# Tuning an antibody against a bacterial DUF4248 protein

The antibody in this study covered a mostly helical surface of a bacterial DUF4248 domain-containing protein, where nonpolar side chains lay among polar and positively charged ones. The binder was an Fv, a pair of heavy and light variable domains.

Target sequence: MSAVAEPDYERVAHAHQVAIYRAMTPQQRLQLGLRMNRTMRTLLAAGFRARHPAWTKAEVQRAVSDRILHARTG

Starting design: VH: QVQLQESGGDLVKPGGSLRLSCAASGFIFIMYPMNWVRQAPGKGLEWLSSIDSLFRYINYADSVKGRFTISRDNAKNSLYLQMNSLRAEDTAVYYCARLEQTETGDIYAEYWGQGTLVTVSS VL: QSALTQPPSASGSPGQSVTISCTGTSSDIGGSDYVSWYQQHPGKAPKLMIYEDSKRPSGVPDRFSGSKSGNTASLTVSGLQAEDEADYFCSSDAGAFTLVFGGGTKLTVL

Backbone model:
């Protein structure tokens, strides 16, 4: 489906999310960033636990933090 | 004031379909993962499904996978559960809840609606 | 189906303390997972009483306390009052936005 002819379901949903974000105050945008970081940690931790079932919580969290820092520099 | 209100519970026959809604207010809806939890009469709590808009993540309990579909409309501050191929064991009170995340990303449910009753019976 | 085991019932007299246990495997409670506790009166929605093993939300009295050791979490209700008569459920994060609930404990105030 071409986005030029009619909006598809995913593209319309994405555009709506962007509009909500742009209407936020600076404080709300900071809160959104903090929640995105927490969600990213949730998903990364789940992946590391699945690949490394013997790891402790500390090892998983260290790997999560390491991935986040190296992605920014990388 | 965070408020959650479920609706759409009804009496339906086995094999039927039903769509539940949860109206949210008092918070920025898109920021929070949401879930559905049910409780059969006289029984415990059973997590069914969670949805997060920030990374578009959805997960389902095995008991409902393939039959139930969670969705949300962030413009309307509403969460939905489409329930198909209903069975007698789906009879329960259905709750929506807002999930909180710890700084390490663990989850718990702080805010709950009052629930809506679904009865599946001939 | 619950991976978290709670006693089906507990009881105590007014003014006493009662402790409700919640036991799981190392993948449920032990190593990396936080535990939460919910109170539910008949016909009402669950109410969060404890999160992150031992923290109380605003408005929950300090006579409710939580702890965790090894694979067992505990909810202690001190100074027991009649309104504490309810069902109590423990819960943990099973990963990827999945919650696991214990089977529940009916607390009776004698």
């Amino acid at each position: 489906m071409s986005a030029v002819a009619e909006p598809d379901y995913e593209r319309v949903a994405h555009a709506h999310q962007v509009a909500i974000y742009r209407a936020m105050t600076p404080q709300q945008r900071l809160q959104l960033g903090l929640r995105m970081n927490r969600t990213m940690r949730t998903l990364l931790a789940a992946g590391f636990r699945a690949r490394h079932p013997a790891w402790t919580k500390a090892e998983v969290q260290r790997a999560v933090s390491d991935r986040i820092l190296h992605a920014r520099t990388g | 004031q965070v408020q959650l209100q479920e609706s759409g519970g009804d009496l339906v026959k086995p094999g039927g379909s039903l769509r539940l809604s949860c109206a949210a207010s008092g918070f920025i809806f898109i920021m929070y993962p949401m879930n559905w939890v049910r409780q059969a009469p006289g029984k415990g709590l059973e997590w069914l499904s969670s949805i997060d808009s920030l990374f578009r993540y959805i997960n389902y309990a095995d008991s409902v996978k393939g039959r139930f579909t969670i969705s949300r409309d962030n413009a309307k501050n509403s969460l939905y559960l489409q329930m198909n191929s209903l069975r007698a064991e789906d009879t329960a009170v259905y709750y929506c809840a807002r999930l909180e995340q710890t700084e390490t990303g663990d989850i718990y449910a702080e805010y709950w609606g009052q629930g809506t009753l679904v009865t599946v019976s001939s | 189906q619950s991976a978290l085991t709670q006693p089906p019932s507990a009881s105590g007299s007014p003014g006493q303390s009662v402790t409700i246990s919640c036991t799981g495997t190392s993948s449920d409670i032990g190593g990396s997972d936080y535990v939460s506790w919910y109170q539910q009166h008949p016909g009402k929605a669950p109410k969060l009483m404890i999160y992150e093993d031992s923290k109380r939300p605003s408005g929950v009295p300090d006579r409710f306390s939580g702890s965790k050791s090894g694979n067992t979490a505990s909810l202690t209700v001190s100074g027991l009052q009649a309104e504490d008569e309810a069902d109590y459920f423990c819960s943990s994060d099973a990963g990827a936005f999945t919650l696991v609930f214990g089977g529940g404990t009916k607390l009776t105030v004698l």

Antibody residues carry the prefix H: or L: for their chain, and target residues have none. Numbering runs sequentially along each chain, without an antibody numbering scheme. All structures and changes in binding were computed, and none was checked by experiment.

At the start, heavy-chain loops CDR-H1 and CDR-H2 covered a stretch that included Leu32, Arg35, Met36 and Leu43. CDR-H3 met Arg38, Thr39 and Thr42, while light-chain loop CDR-L1 faced Arg49 and Lys57. Each variant was made from the best design so far and compared with it.

## Variant 1: H:I30L

The substitution H:I30L in CDR-H1 left predicted binding about the same. Isoleucine had rested against Gln17 and Ile20, whereas leucine lay against Ile20 and Tyr21. Moving the branch point of this nonpolar side chain apparently traded one neighbour for another of similar value. The starting design was retained.

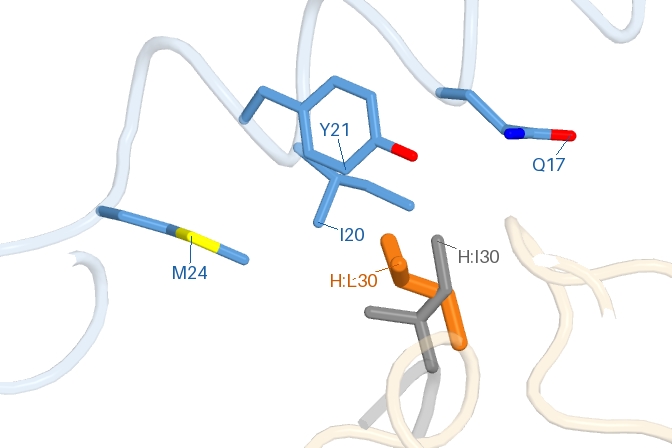
H:I30L is shown near Gln17, Ile20, Tyr21 and Met24, with the old side chain gray, the new one orange and target residues blue. Each close-up shows one of several predicted models, with close polar atoms joined by dashes; a bond that most other predictions lack is treated as absent in the text.

## Variant 2: H:Y32A and L:F97G

Together, H:Y32A in CDR-H1 and L:F97G in CDR-L3 made the antibody far less likely to bind, by the model. H:Tyr32 had leaned on Arg35, and L:Phe97 had covered Thr39, Thr42 and Leu43. Without the rings, the complex could not be placed reliably. Lost aromatic surface was a plausible cause, although the two effects could not be separated. Both substitutions were discarded.

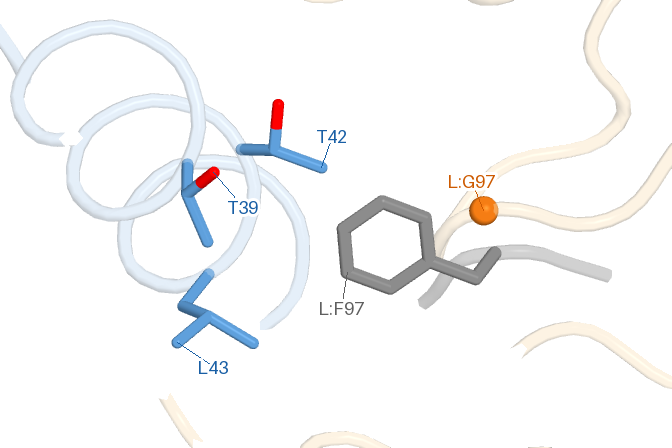
L:F97G is shown with Thr39, Thr42 and Leu43.

## Variant 3: L:Y34F

With L:Y34F in CDR-L1, the modelled interaction was essentially unchanged. Tyrosine had lain against Lys57, which phenylalanine only grazed. Neither the hydroxyl nor that closer contact seemed to matter much in this design, and tyrosine stayed.

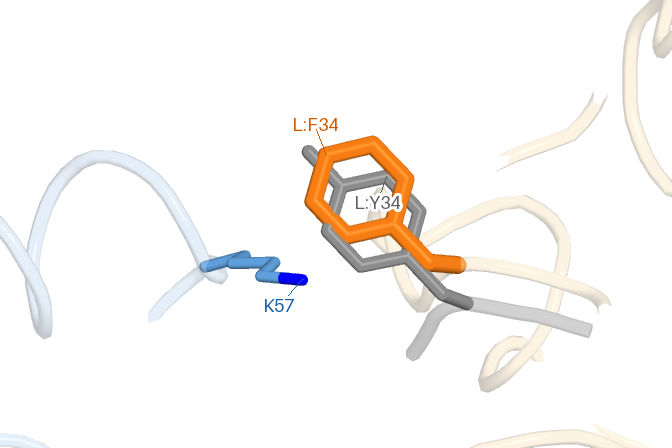
L:Y34F is shown beside Lys57.

## Variant 4: L:S32R

L:S32R, also in CDR-L1, came out roughly level in the prediction. Serine had touched Lys57. Arginine instead met Thr56, hydrogen-bonded to the backbone of Pro53 and formed a backbone hydrogen bond with Arg49. It also brought a positive charge close to Arg49, whose salt bridge with H:Asp106 disappeared. These gains and losses may have cancelled, and the substitution was not kept.

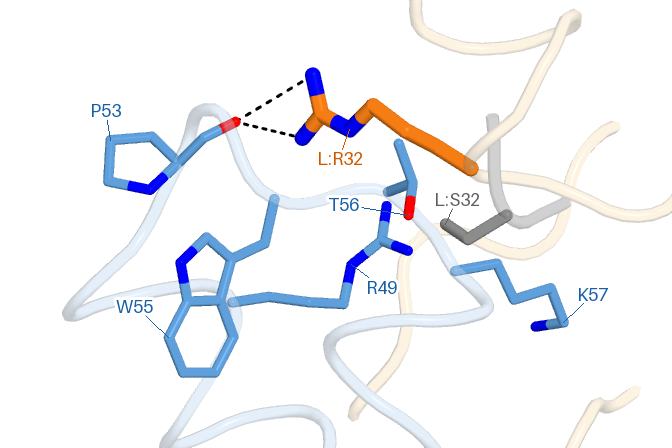
L:S32R is shown among Arg49, Pro53, Trp55, Thr56 and Lys57.

## Variant 5: H:Y57F

Making H:Y57F in CDR-H2 had no clear effect on predicted binding. Both aromatic side chains sat against Leu43, suggesting that the ring supplied the contact with this nonpolar partner and the hydroxyl added little. The starting design remained the best design so far.

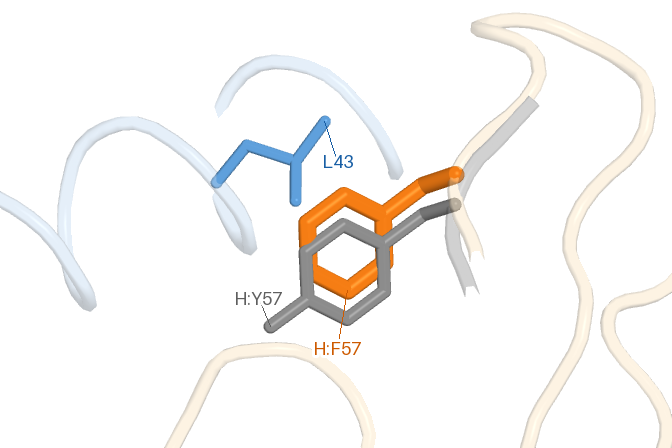
H:Y57F is shown next to Leu43.

## Variant 6: H:I30V and H:Q101T

The pair H:I30V in CDR-H1 and H:Q101T in CDR-H3 was predicted to improve binding. Valine only brushed Ile20 and Met24, where isoleucine had rested against Gln17 and Ile20. Threonine kept glutamine's contact and backbone hydrogen bond with Arg38 but gave up its hydrogen bonds to Thr39 and Thr42.

Elsewhere, H:Glu100 gained a salt bridge with Arg38, and H:Asp106 lost its bridge with Arg49. The smaller side chains may have let the loops settle more comfortably, but neither substitution was tested alone. Both were carried forward.

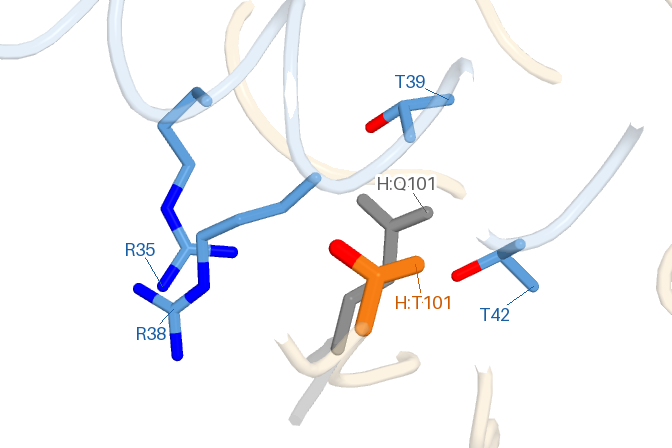
H:Q101T is shown with Arg35, Arg38, Thr39 and Thr42.

## Variant 7: H:T104D

For H:T104D in CDR-H3, the prediction hardly moved. Threonine had only skimmed Gln61, and aspartate formed a backbone hydrogen bond with it. Such a bond may be worth little where water can offer the same thing. Threonine was retained.

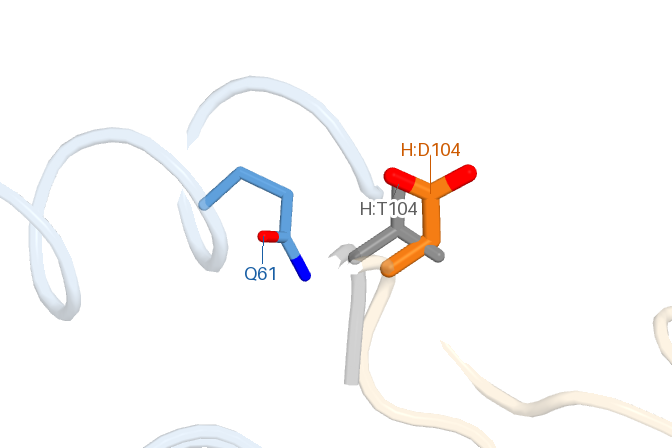
H:T104D is shown beside Gln61.

## Variant 8: H:T101E

After H:T101E in CDR-H3, the modelled interaction got much weaker. Threonine had touched Arg38 and made a backbone hydrogen bond with it. Glutamate lay against Arg38 and Thr39, formed a salt bridge with Arg35, and hydrogen-bonded to Thr39 and Thr42.

However, the bridges from H:Glu100 to Arg38 and from L:Asp33 to Arg49 vanished, as did the contact between L:Ser32 and Lys57. Because the similarly sized glutamine had been accommodated, the charge was the likelier problem, perhaps shifting the whole antibody. The variant was rejected.

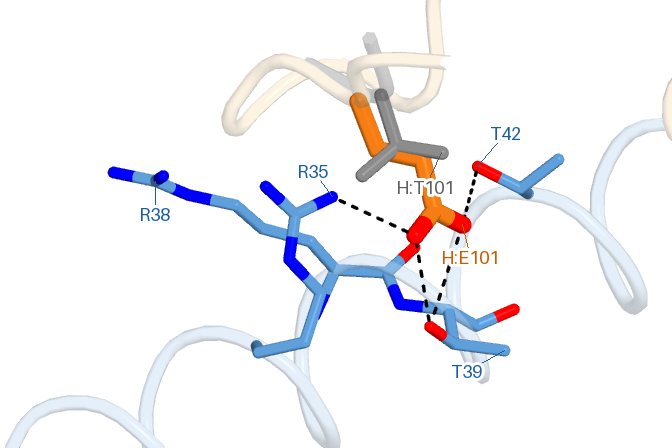
H:T101E is shown among Arg35, Arg38, Thr39 and Thr42.

## Variant 9: L:Y34E

The CDR-L1 substitution L:Y34E was predicted to bind about as well as the best design so far. In that design, tyrosine touched Lys57 and hydrogen-bonded to Gln61. Glutamate lost the hydrogen bond but kept the Lys57 contact and added a salt bridge to it, while H:Asp106 regained its bridge with Arg49. The exchange appeared even, so tyrosine stayed.

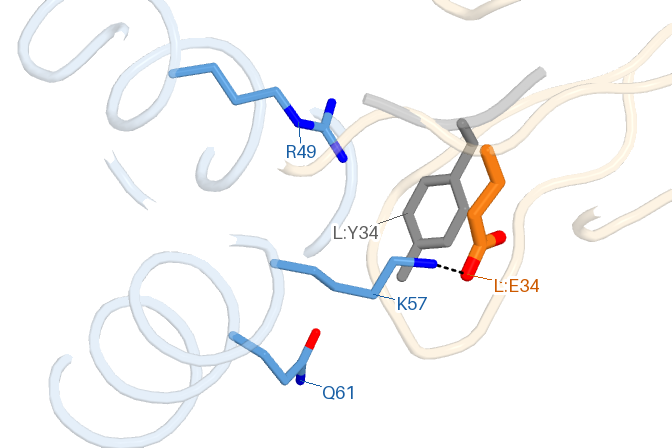
L:Y34E is shown with Arg49, Lys57 and Gln61.

## Variant 10: H:Y32E and L:F97L

Combining H:Y32E in CDR-H1 with L:F97L in CDR-L3 put the design far behind in the prediction. Glutamate preserved tyrosine's contact with Arg35 and added a salt bridge. Leucine still reached Leu43 but missed Thr39, which phenylalanine had covered. As in variant 2, at least one ring seemed important, though the pairing again hid which. Neither substitution was adopted.

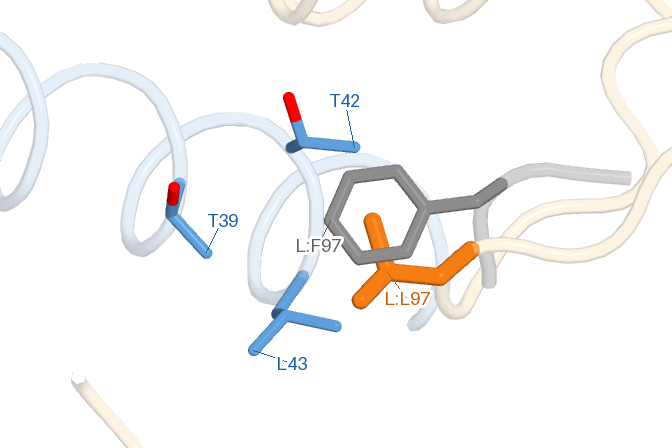
L:F97L is shown with Thr39, Thr42 and Leu43.

## Variant 11: L:Y34K

L:Y34K in CDR-L1 was predicted to impair binding. Lysine held no lasting contact with the target, forfeiting tyrosine's interactions with Lys57 and Gln61, and the side-chain contact of H:Thr101 with Arg38 was also lost. Since phenylalanine and glutamate had both been tolerated here, repulsion from Lys57 was a reasonable explanation. The variant was set aside.

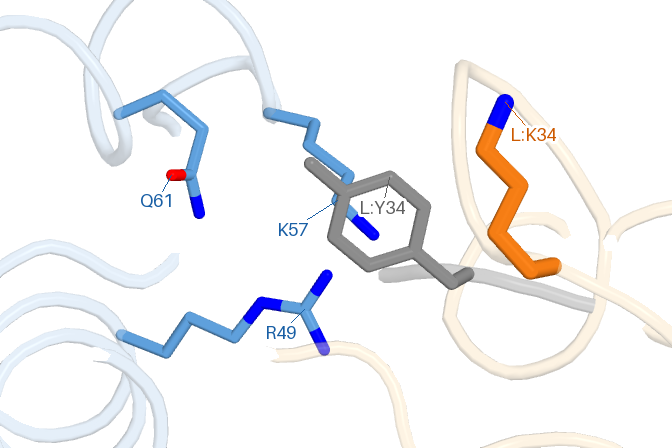
L:Y34K is shown near Arg49, Lys57 and Gln61.

## Variant 12: H:S53R

With H:S53R in CDR-H2, the antibody was predicted to bind far worse. Serine had made no persistent target contact, yet with arginine the model found no dependable arrangement of the complex. A long, charged side chain may have crowded the loop next to H:Leu54 and H:Phe55, but no contacts were available to confirm this. Serine was kept.

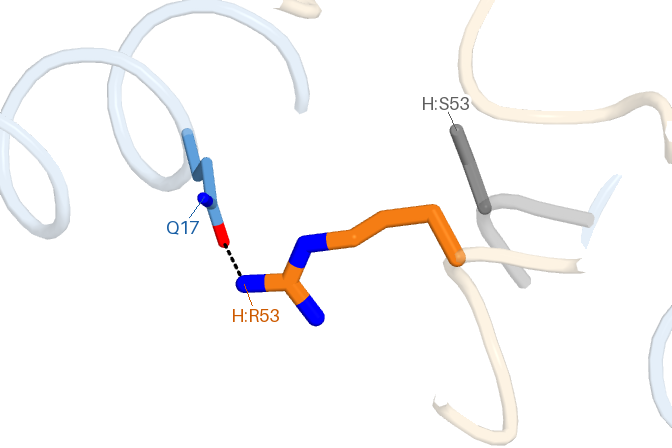
H:S53R is shown with Gln17.

## Variant 13: H:R56G

H:R56G, further along CDR-H2, made little difference to the modelled interaction. Neither arginine nor glycine engaged the target consistently, so the long side chain appeared dispensable. The best design so far was unchanged.

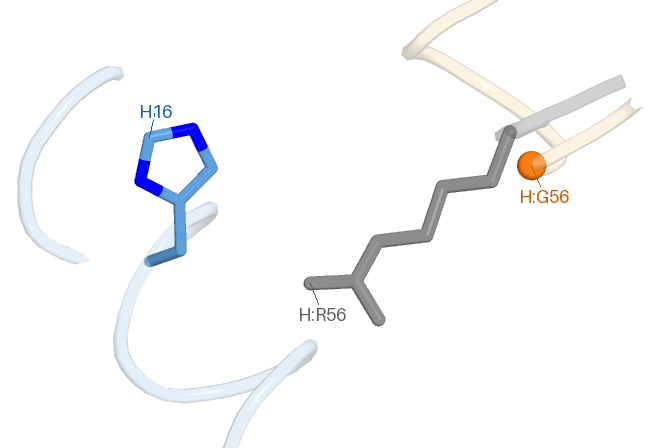
H:R56G is shown with His16.

## Variant 14: H:R56V

At the same position, H:R56V left the antibody less likely to bind, by the model. Valine, like arginine, had no stable target contact, so the contacts did not explain the result. Given that glycine was tolerated, valine's branching near the backbone may have suited the loop poorly. Arginine stayed.

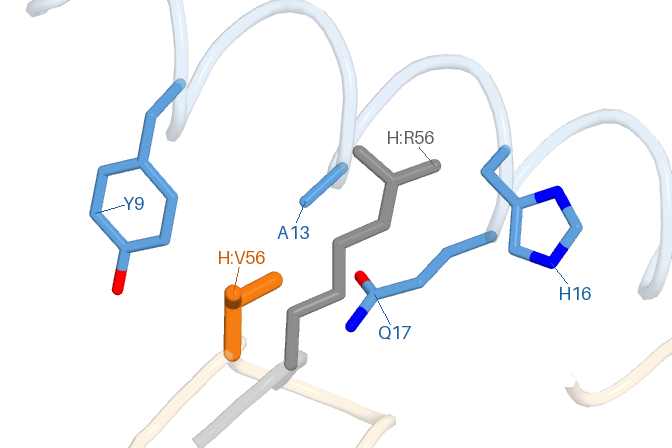
H:R56V is shown with Tyr9, Ala13, His16 and Gln17.

## Variant 15: L:D33L

The substitution L:D33L in CDR-L1 came out ahead in the prediction. Aspartate had formed a salt bridge with Arg49, whereas leucine nestled against that residue. Arginine has a hydrocarbon stem as well as a charged tip, and covering it with a nonpolar group may have been worth more than an ion pair competing with water. This became the best design so far.

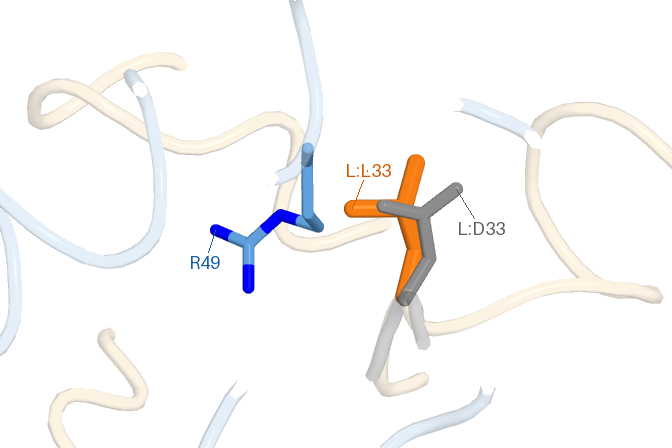
L:D33L is shown beside Arg49.

## Variant 16: L:D93E

With L:D93E in CDR-L3, the modelled interaction got stronger. Aspartate had scarcely reached Arg49, but glutamate, one methylene longer, formed a salt bridge with it.

CDR-H3 rearranged its contacts too. H:Gly105 gained a backbone hydrogen bond with Arg49, and H:Thr101 now touched and hydrogen-bonded to Thr39. Arg38 lost its bridge with H:Glu100 and its backbone hydrogen bond with H:Thr101, and H:Ile107 left Thr42. The extra reach probably helped by giving Arg49 a well-placed acidic partner. The substitution was kept.

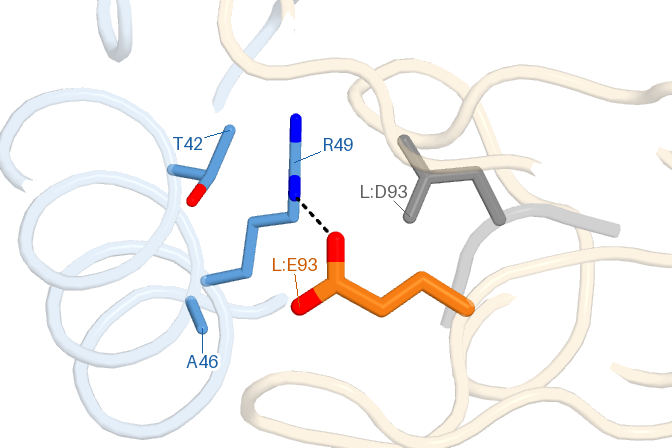
L:D93E is shown with Thr42, Ala46 and Arg49.

## The final design and what the target wants

Variant 16 was the best overall, carrying H:I30V, H:Q101T, L:D33L and L:D93E. It was predicted to bind far better than the starting design, and its interface was modelled with confidence.

Final design: VH: QVQLQESGGDLVKPGGSLRLSCAASGFIFVMYPMNWVRQAPGKGLEWLSSIDSLFRYINYADSVKGRFTISRDNAKNSLYLQMNSLRAEDTAVYYCARLETTETGDIYAEYWGQGTLVTVSS VL: QSALTQPPSASGSPGQSVTISCTGTSSDIGGSLYVSWYQQHPGKAPKLMIYEDSKRPSGVPDRFSGSKSGNTASLTVSGLQAEDEADYFCSSEAGAFTLVFGGGTKLTVL

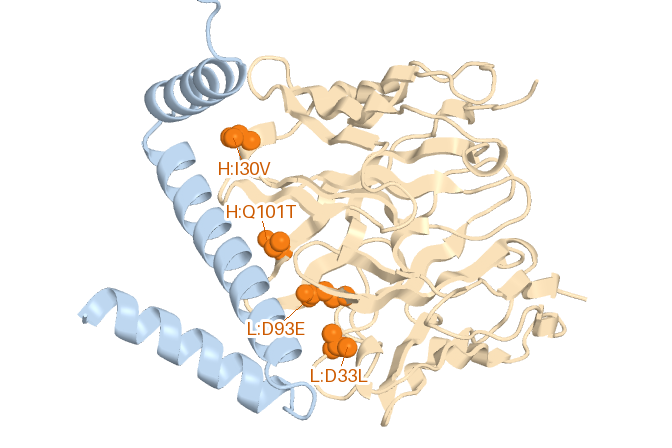
The whole final complex is shown with the target pale blue, the binder pale orange and the side chains that differ from the start as orange spheres.

The predictions favored nonpolar cover along the target's helical face. H:Met31, H:Leu54 and H:Phe55 supplied much of it, from Met24 to Leu43, although they were never varied. Leu43 accepted either tyrosine or phenylalanine at H:57. The rings of H:Tyr32, against Arg35, and L:Phe97, against Thr39 and Leu43, were best retained, bearing in mind that they were only changed together.

Around Arg49, the model preferred a nonpolar leucine at L:33 and an acid long enough to reach from L:93. Near Arg38 and Thr39, it favored a small, neutral threonine at H:101, in combination with valine at H:30. Facing Lys57, L:34 could be aromatic or acidic.

The predictions argued against lysine at L:34, glutamate at H:101, arginine at H:53 and valine at H:56. They also gave no general reward for adding salt bridges to this basic surface: an acid was favored only in a particular position, and its effect on the rest of the interface had to be weighed as well.